# A minibinder against rubrerythrin

The target is rubrerythrin from Clostridium.

Target sequence: MEYNSNSEADNRIFLEVIENMNEVFLDERRDLLYYEYLASLAPTAKEREAIYSIMKEKRLFRKMYEELTGIDISNKAEETLVMSESYLSGISELIDREEIKVSRYKEIGEGFPAGSPYKYMMCNIIANKLNHITQLNSILYVNNMINNLIMNENHIDGDTDHFTLDD

Starting binder: SRRRPLDPSDRDDLERFIVIMLLFFGYDPDGLSDDTVYLVFENGDETVPVSRASFDAERALAANHGLDLEDVLRRFGIRVRR

The two are predicted to dock like this:
């Protein structure tokens, strides 16, 4: 049992985790607004539902964190939110932001002692976030393929022959 | 509304930290581990799946502080679903 000899190390780990979680949840509030905007631009119900699924999970975690801590994340605003004019560039920006969060979780995990079960737990949350990134990349990939096909198959300026597309 | 940082030397905040670690870092909605434990929030009917490994780790941590994890969870309105 190393508990008493690790008391100060435990406090340091706790403080590090809490600070990183506070920073993540500040970003999550802003991200939810951006996710909602991009969901409104989604060209298909399937893409919109994928975005909503990620949003639902983020709302759940924010609610749980606020309820457990008493911290009101909704009252903290650190920067002006700038909305992308492009759906796909917005998805790419969300991917970049989620990757930053993965890096933060990896840093938290590196702070735990070797053999700590918390390193395993960090791998679990990291895998979940990587799954979200994969979903967002899939949106990017499919839309880029479709855009390339449309540009190759149709005359963009004179495409009146496609007036009644049945998709 | 007011916000204060969690203080790990405060017993209530330590319990909050234990619960936070379990819920956020044990979260396992897709069955990424072989076993899943379901935690139910009594006031919101929210159900949060966590990995068995994370649940056992937090139980051990709570025990090192003289705490029973399920009692801690109950104090926050959370029960373990069978």
């Amino acid at each position: 049992m190393e508990y008493n000899s690790n008391s100060e190390a435990d406090n340091r780990i706790f403080l590090e985790v809490i600070e990183n979680m506070n920073e993540v949840f500040l970003d999550e509030r802003r991200d939810l607004l951006y996710y909602e905007y991009l969901a409104s631009l989604a060209p298909t119900a399937k893409e919109r539902e994928a975005i909503y699924s990620i949003m639902k999970e983020k709302r759940l975690f924010r609610k749980m964190y606020e309820e457990l801590t008493g911290i009101d994340i909704s009252n903290k605003a650190e920067e002006t939110l700038v909305m992308s004019e492009s759906y796909l560039s917005g998805i790419s920006e969300l991917i970049d932001r989620e990757e930053i969060k993965v890096s933060r979780y990896k840093e938290i995990g590196e702070g735990f002692p070797a053999g700590s079960p918390y390193k395993y737990m960090m791998c679990n949350i990291i895998a979940n976030k990587l799954n979200h990134i994969t979903q967002l990349n899939s949106i990017l990939y499919v839309n880029n393929m479709i855009n390339n096909l449309i540009m190759n198959e149709n005359h963009i300026d004179g495409d009146t022959d496609h007036f009644t597309l049945d998709d | 509304s007011r916000r204060r940082p969690l203080d790990p030397s405060d017993r209530d905040d330590l319990e909050r930290f234990i619960v936070i670690m379990l819920l956020f870092f044990g979260y396992d909605p897709d069955g990424l581990s072989d076993d899943t434990v379901y935690l139910v929030f009594e006031n919101g009917d929210e159900t949060v799946p966590v990995s068995r490994a994370s649940f056992d780790a937090e139980r051990a941590l709570a025990a090192n502080h003289g705490l029973d994890l399920e009692d801690v969870l109950r104090r926050f309105g959370i029960r373990v679903r069978r």

All structures and effects on binding are estimates from computation, not measurements.

## The first helix and the loop after it

Trial 1 applies F25N+P29F+F41E to the starting binder, which serves as the template, the best design so far. Binder F25 lies among target V17, M21, Y105, M121, M122 and I125, loop residue P29 grazes target N128, and strand residue F41 rests on target M64. Under these mutations, predicted binding is worse. No reliable pose emerges. Polar groups probably suit the two hydrophobic sites poorly, though no single mutation can be blamed.

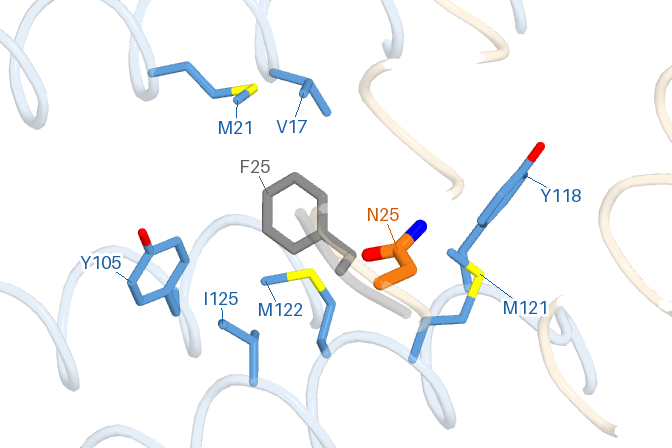
F25N laid onto the template's pose near target V17, M21 and M121, with the old side chain gray, the new one orange and target residues blue. These views use one predicted model apiece and draw its polar contacts as dashes; a bond that most other predictions lack is treated as absent in the text.

Trial 2 makes Y27V in the loop, where the tyrosine lies against target E57, F61 and N128. The computed verdict is reduced binding. The binder cannot be placed with confidence, perhaps because valine is too short to cover the surface that the ring spans.

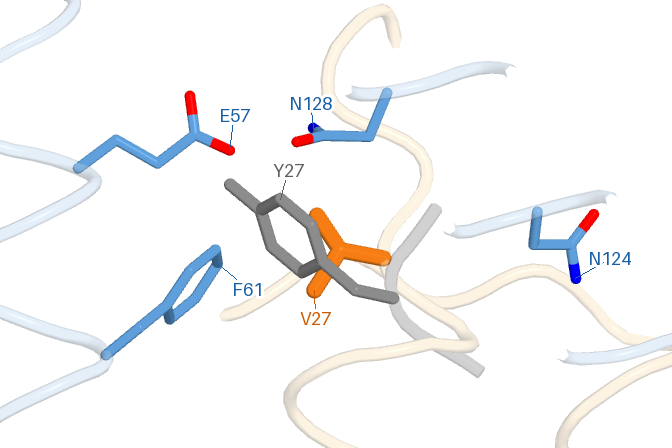
Y27V with target E57, F61, N124 and N128.

Trial 3 brings I20E to the first helix, where the isoleucine contacts target M21 and L68. The predicted outcome is a decline in binding. The pose becomes uncertain. Burying a carboxylate between nonpolar side chains means stripping away its water with little in return, a likely cause.

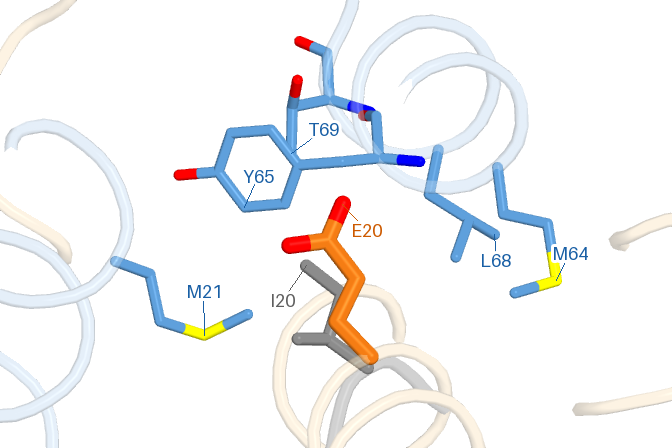
I20E laid onto the template's pose near target M21, Y65 and L68.

## The two helices and their surroundings

Trial 4 makes H65R in the second helix, where the histidine has no lasting contact with the target. The variant's affinity is estimated to be higher than the template's. R65 just reaches target D10, and the backbone of binder F25 gains a hydrogen bond to target N124. A long, positive side chain may suit this acidic spot, although so light a contact is only a partial explanation. The variant becomes the template.

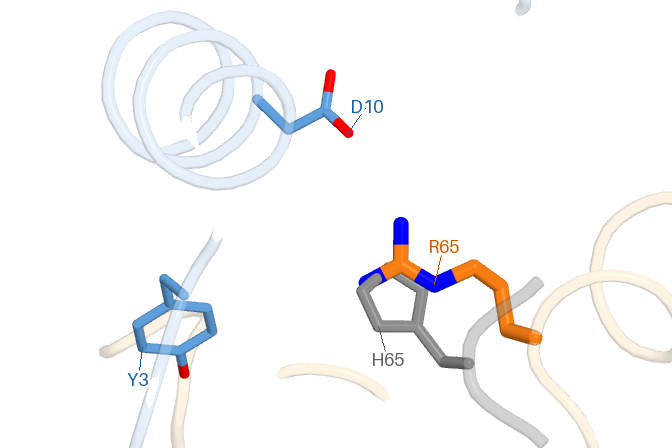
H65R with target Y3 and D10.

Trial 5 makes F17M in the first helix, replacing a ring that touches target F14, V17, I18 and Y118. The variant is predicted to associate less readily than the template. Methionine keeps only F14 and I18, and binder L6 and P8 also lose hold of target F14. A flexible chain probably fills this broad patch less well than a flat ring.

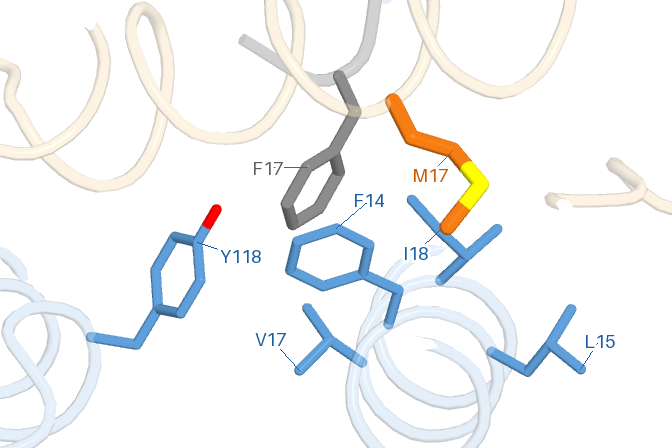
F17M with target F14, V17, I18 and Y118.

Trial 6 combines D30N+T47V+D68S, at two loop positions and one strand position with no steady target contact. The modelled complex is about as tight as the template's. N30 brushes target N131 while V47 and S68 still make no lasting contact, so these sites seem to contribute little. The template stays.

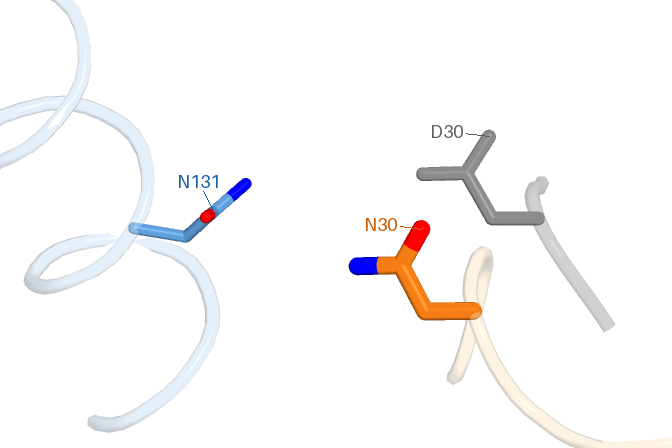
D30N with target N131.

Trial 7 combines R3E+E58H+L61I. In the current template, loop residue R3 and second-helix residue E58 have no steady partners, while nearby L61 rests on target P117. Under these mutations, predicted binding is far better. H58 hydrogen-bonds to target Y118 and lies against both it and M121, and I61 also meets Y118. E3 stays free, but its neighbor R2 gains a backbone-to-backbone hydrogen bond with target G70. Histidine offers both a polar group and a ring, which plausibly suits a tyrosine, though the credit cannot be divided. All three mutations enter the template.

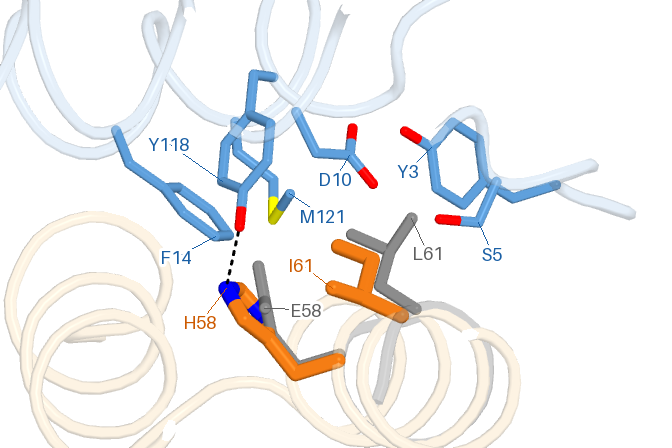
L61I and E58H with target F14, Y118 and M121, the old binder laid onto the new pose.

## The central hydrophobic face

Trial 8 combines R16W+F24L+I61L. Binder R16 hydrogen-bonds to the backbone of target L68, F24 sits against target M21, F25 and F61, and I61 touches target Y118. The computed verdict is greatly reduced binding. No dependable pose is found. Earlier templates tolerated leucine at 61, so suspicion falls more on the loss of the arginine or the phenyl ring.

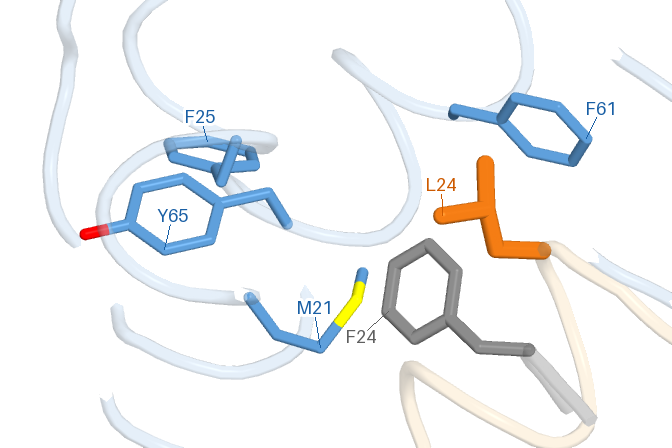
F24L with target M21, F25, F61 and Y65.

Trial 9 makes F25A alone, removing a binder ring surrounded by target V17, F112, Y118, M121, M122 and I125. The predicted outcome is a steep decline in binding. Alanine keeps only M121 and the backbone hydrogen bond to target N124, and binder H58 loses its hydrogen bond to target Y118. Since the backbone bond survives, the ring's filling of this pocket appears to be what matters.

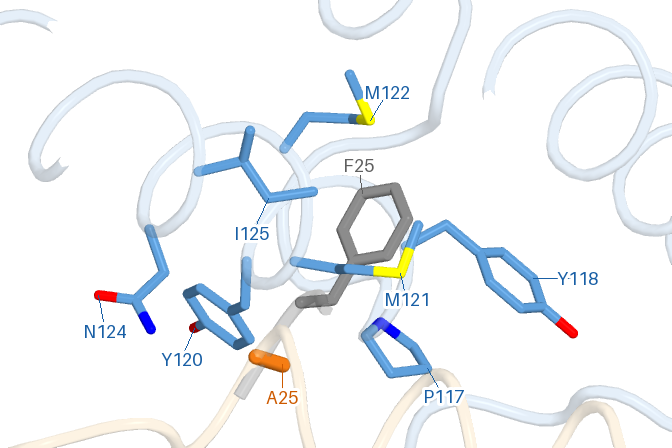
F25A with target Y118, M121, M122, N124 and I125.

Trial 10 combines F17L+F24V+R65T. Binder F17 covers target F14 and I18, F24 meets target M21, F25 and F61, and R65 by now hydrogen-bonds to target S7 and N11. The variant's affinity is estimated to be far below the template's. Its placement is uncertain. Each side chain shrinks, probably costing both nonpolar packing and polar reach.

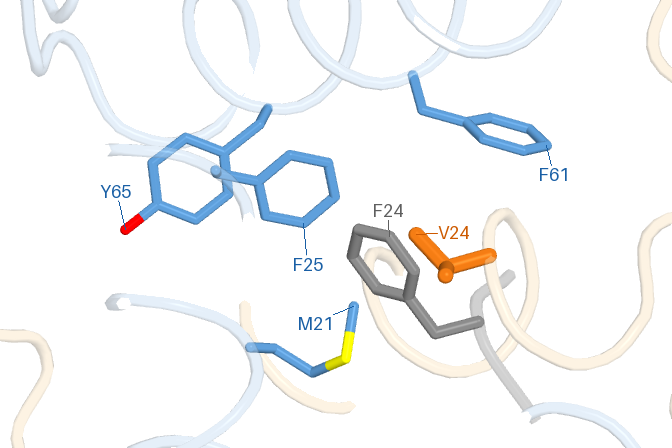
F24V with target M21, F25, F61 and Y65.

Trial 11 pairs I20V+N64A. Binder I20 touches target I18 and L68, while N64 on the second helix hydrogen-bonds to target S5 and S7. The variant is predicted to associate much less readily than the template. V20 still finds nonpolar partners in target M21, Y65 and L68, but A64 only grazes S5, and binder R65 loses its hydrogen bonds to S7 and N11. The broken polar network is a plausible cause, though valine may share the blame.

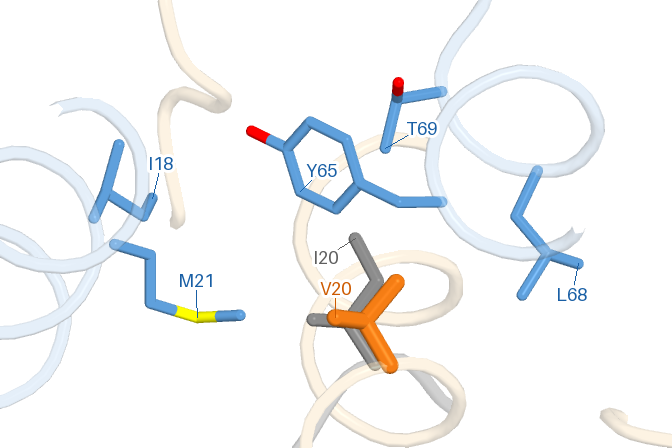
I20V with target I18, M21, Y65 and L68.

Trial 12 pairs I20L+F76L. Binder I20 contacts target I18 and L68, and F76, on the third helix, also leans on L68. The modelled complex is tighter than the template's. L20 rests against target Y65 and L68, L76 keeps only a light touch on L68, and binder E46 gains packing against target K63. Leucine branches farther from the backbone than isoleucine and may fit here better, but neither mutation is tested alone. Both are carried forward.

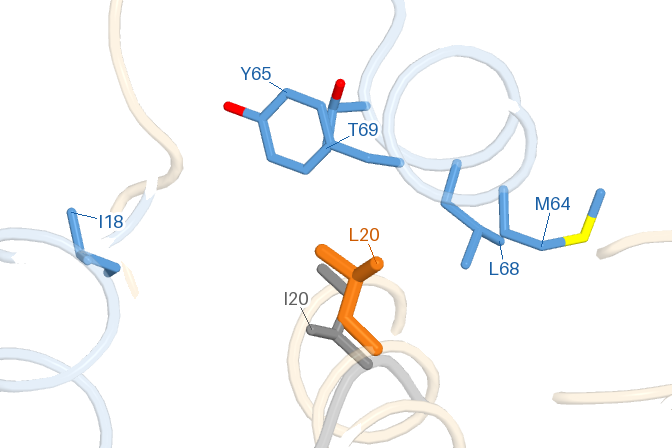
I20L with target I18, Y65 and L68.

Trial 13 combines V19T+I61N+R65T. Binder V19 touches target L68, I61 touches target Y118, and R65 hydrogen-bonds to target S7 and N11. Under these mutations, predicted binding is far worse. No convincing pose remains. Two nonpolar contacts turn polar, and threonine is probably too short to replace arginine's bonds; any of these could contribute.

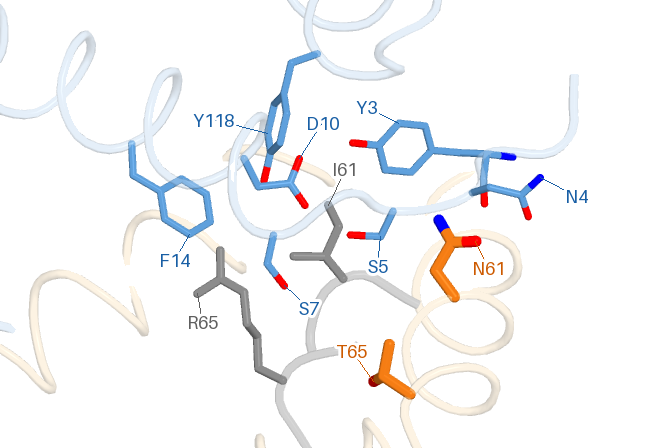
R65T and I61N laid onto the template's pose near target S7, D10 and Y118.

## The leading loop, the strand and the helix contacts

Trial 14 pairs P8R+M21P. Loop residue P8 lies on target L15 and I18, and binder M21, in the first helix, contacts target F14, V17 and Y118. The computed verdict is sharply reduced binding. The binder shifts: P21 meets target P117, R8 hydrogen-bonds to the backbone of target T69, and binder R2 lets go of target G70. Proline lacks the backbone NH that a helix needs, so it may distort this central segment.

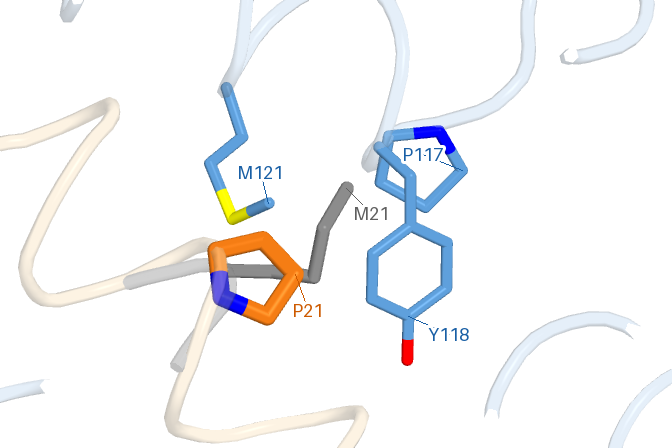
M21P with target P117, Y118 and M121, the old binder laid onto the new pose.

Trial 15 pairs P8R+F41W, changing the proline on target L15 and I18 and the strand's ring on target M64. The predicted outcome is a large decline in binding. R8 keeps only L15, while W41 retains M64 and adds a hydrogen bond to target E67. Binder F17, F24 and F25 lose contact with target F14, M21 and F112, respectively, suggesting that changes at the rim can unsettle the center.

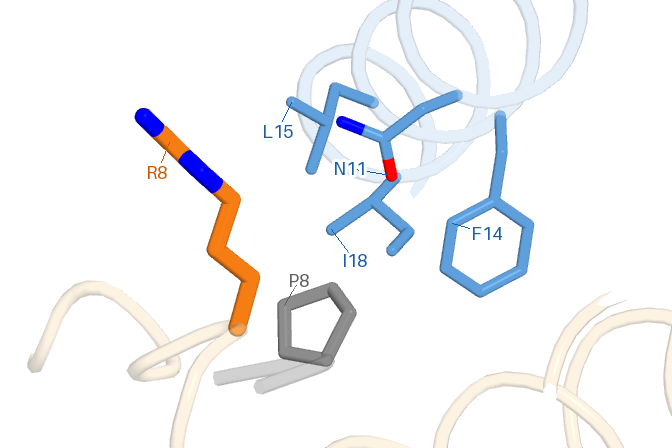
P8R with target N11, F14, L15 and I18.

Trial 16 isolates F41W, again replacing the phenylalanine on target M64. The variant's affinity is estimated to be lower than the template's. Tryptophan keeps M64 and hydrogen-bonds to target E67, so the contacts do not explain the loss. The drop is smaller than in trial 15, implying that P8R adds to the cost there.

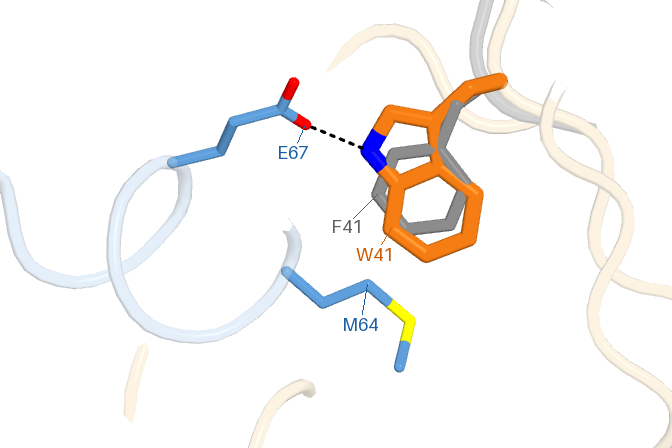
F41W with target M64 and E67.

Trial 17 pairs P8R+F17L. Binder P8 rests on target L15 and I18, and F17 on target F14, V17 and I18. The variant is predicted to associate less readily than the template. R8 retains only L15, and L17 only I18. As with methionine at 17, the patch seems less well covered without a ring, though P8R may also contribute.

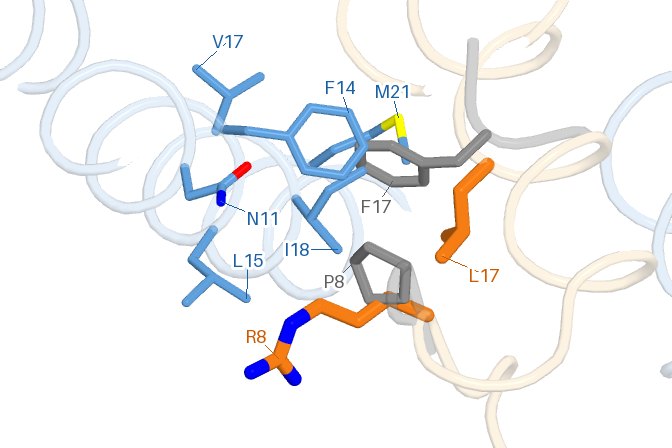
F17L and P8R with target F14, L15, V17 and I18.

Trial 18 combines F25M+S54A+I61M. Binder F25 fills the pocket lined by target V17, F25, F112, Y118, M121, M122 and I125. On the second helix, S54 grazes target M121 and I61 touches target Y118. The modelled complex is much looser than the template's. The pose shifts, M25 lies instead against target P117, Y120 and M121, and neither A54 nor M61 holds a steady contact. Hydrophobicity alone may not suffice at 25, although the other mutations cloud that inference.

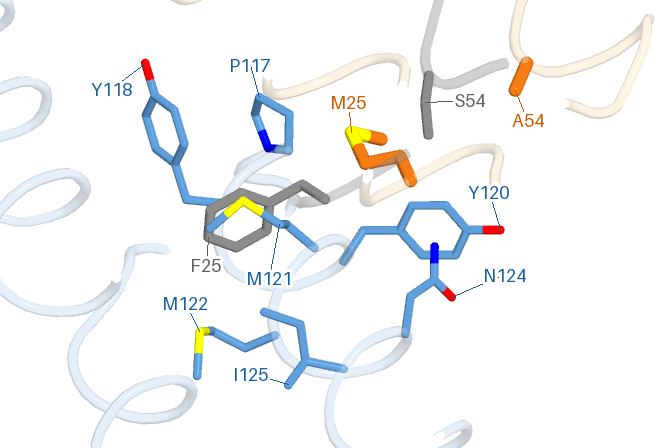
F25M and S54A with target P117, Y120, M121 and I125.

## The complete interface

The best design is the template from trial 12, carrying R3E+I20L+E58H+L61I+H65R+F76L. It is predicted to bind far better than the starting binder, with a confidently modelled interface.

Final binder: SRERPLDPSDRDDLERFIVLMLLFFGYDPDGLSDDTVYLVFENGDETVPVSRASFDAHRAIAANRGLDLEDVLRRLGIRVRR

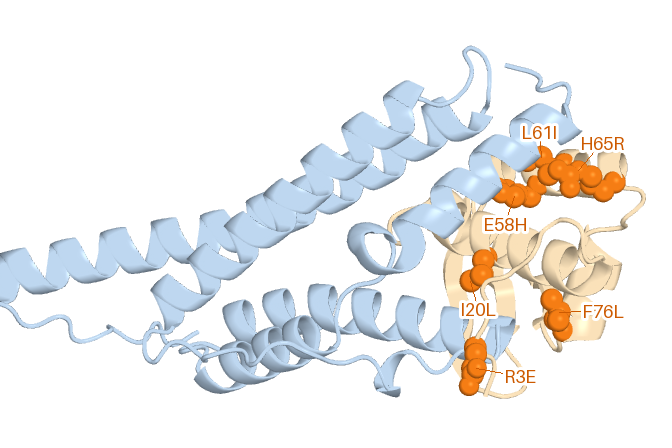
The whole final complex, with the target pale blue, the binder pale orange and side chains that differ from the start as orange spheres.

The predictions favor a hydrophobic first helix with large rings. Single mutations support phenylalanine at binder 25, in the pocket around target M121 and I125, and at binder 17, over target F14 and I18. They also support tyrosine at binder 27 against target E57 and F61, and phenylalanine over tryptophan at 41 against target M64. Binder 20 needs a nonpolar side chain beside target L68, with leucine in the best design.

Combined mutations suggest keeping binder P8, M21 and F24 on their nonpolar partners, and H58 and I61 against target Y118. At the polar edge, the predictions favor arginine at binder 65 near target S7 and N11, probably helped by asparagine at 64. They disfavor shrinking the central rings, placing charge in the hydrophobic face and putting proline within the first helix. An added hydrogen bond at the rim does not by itself improve predicted binding.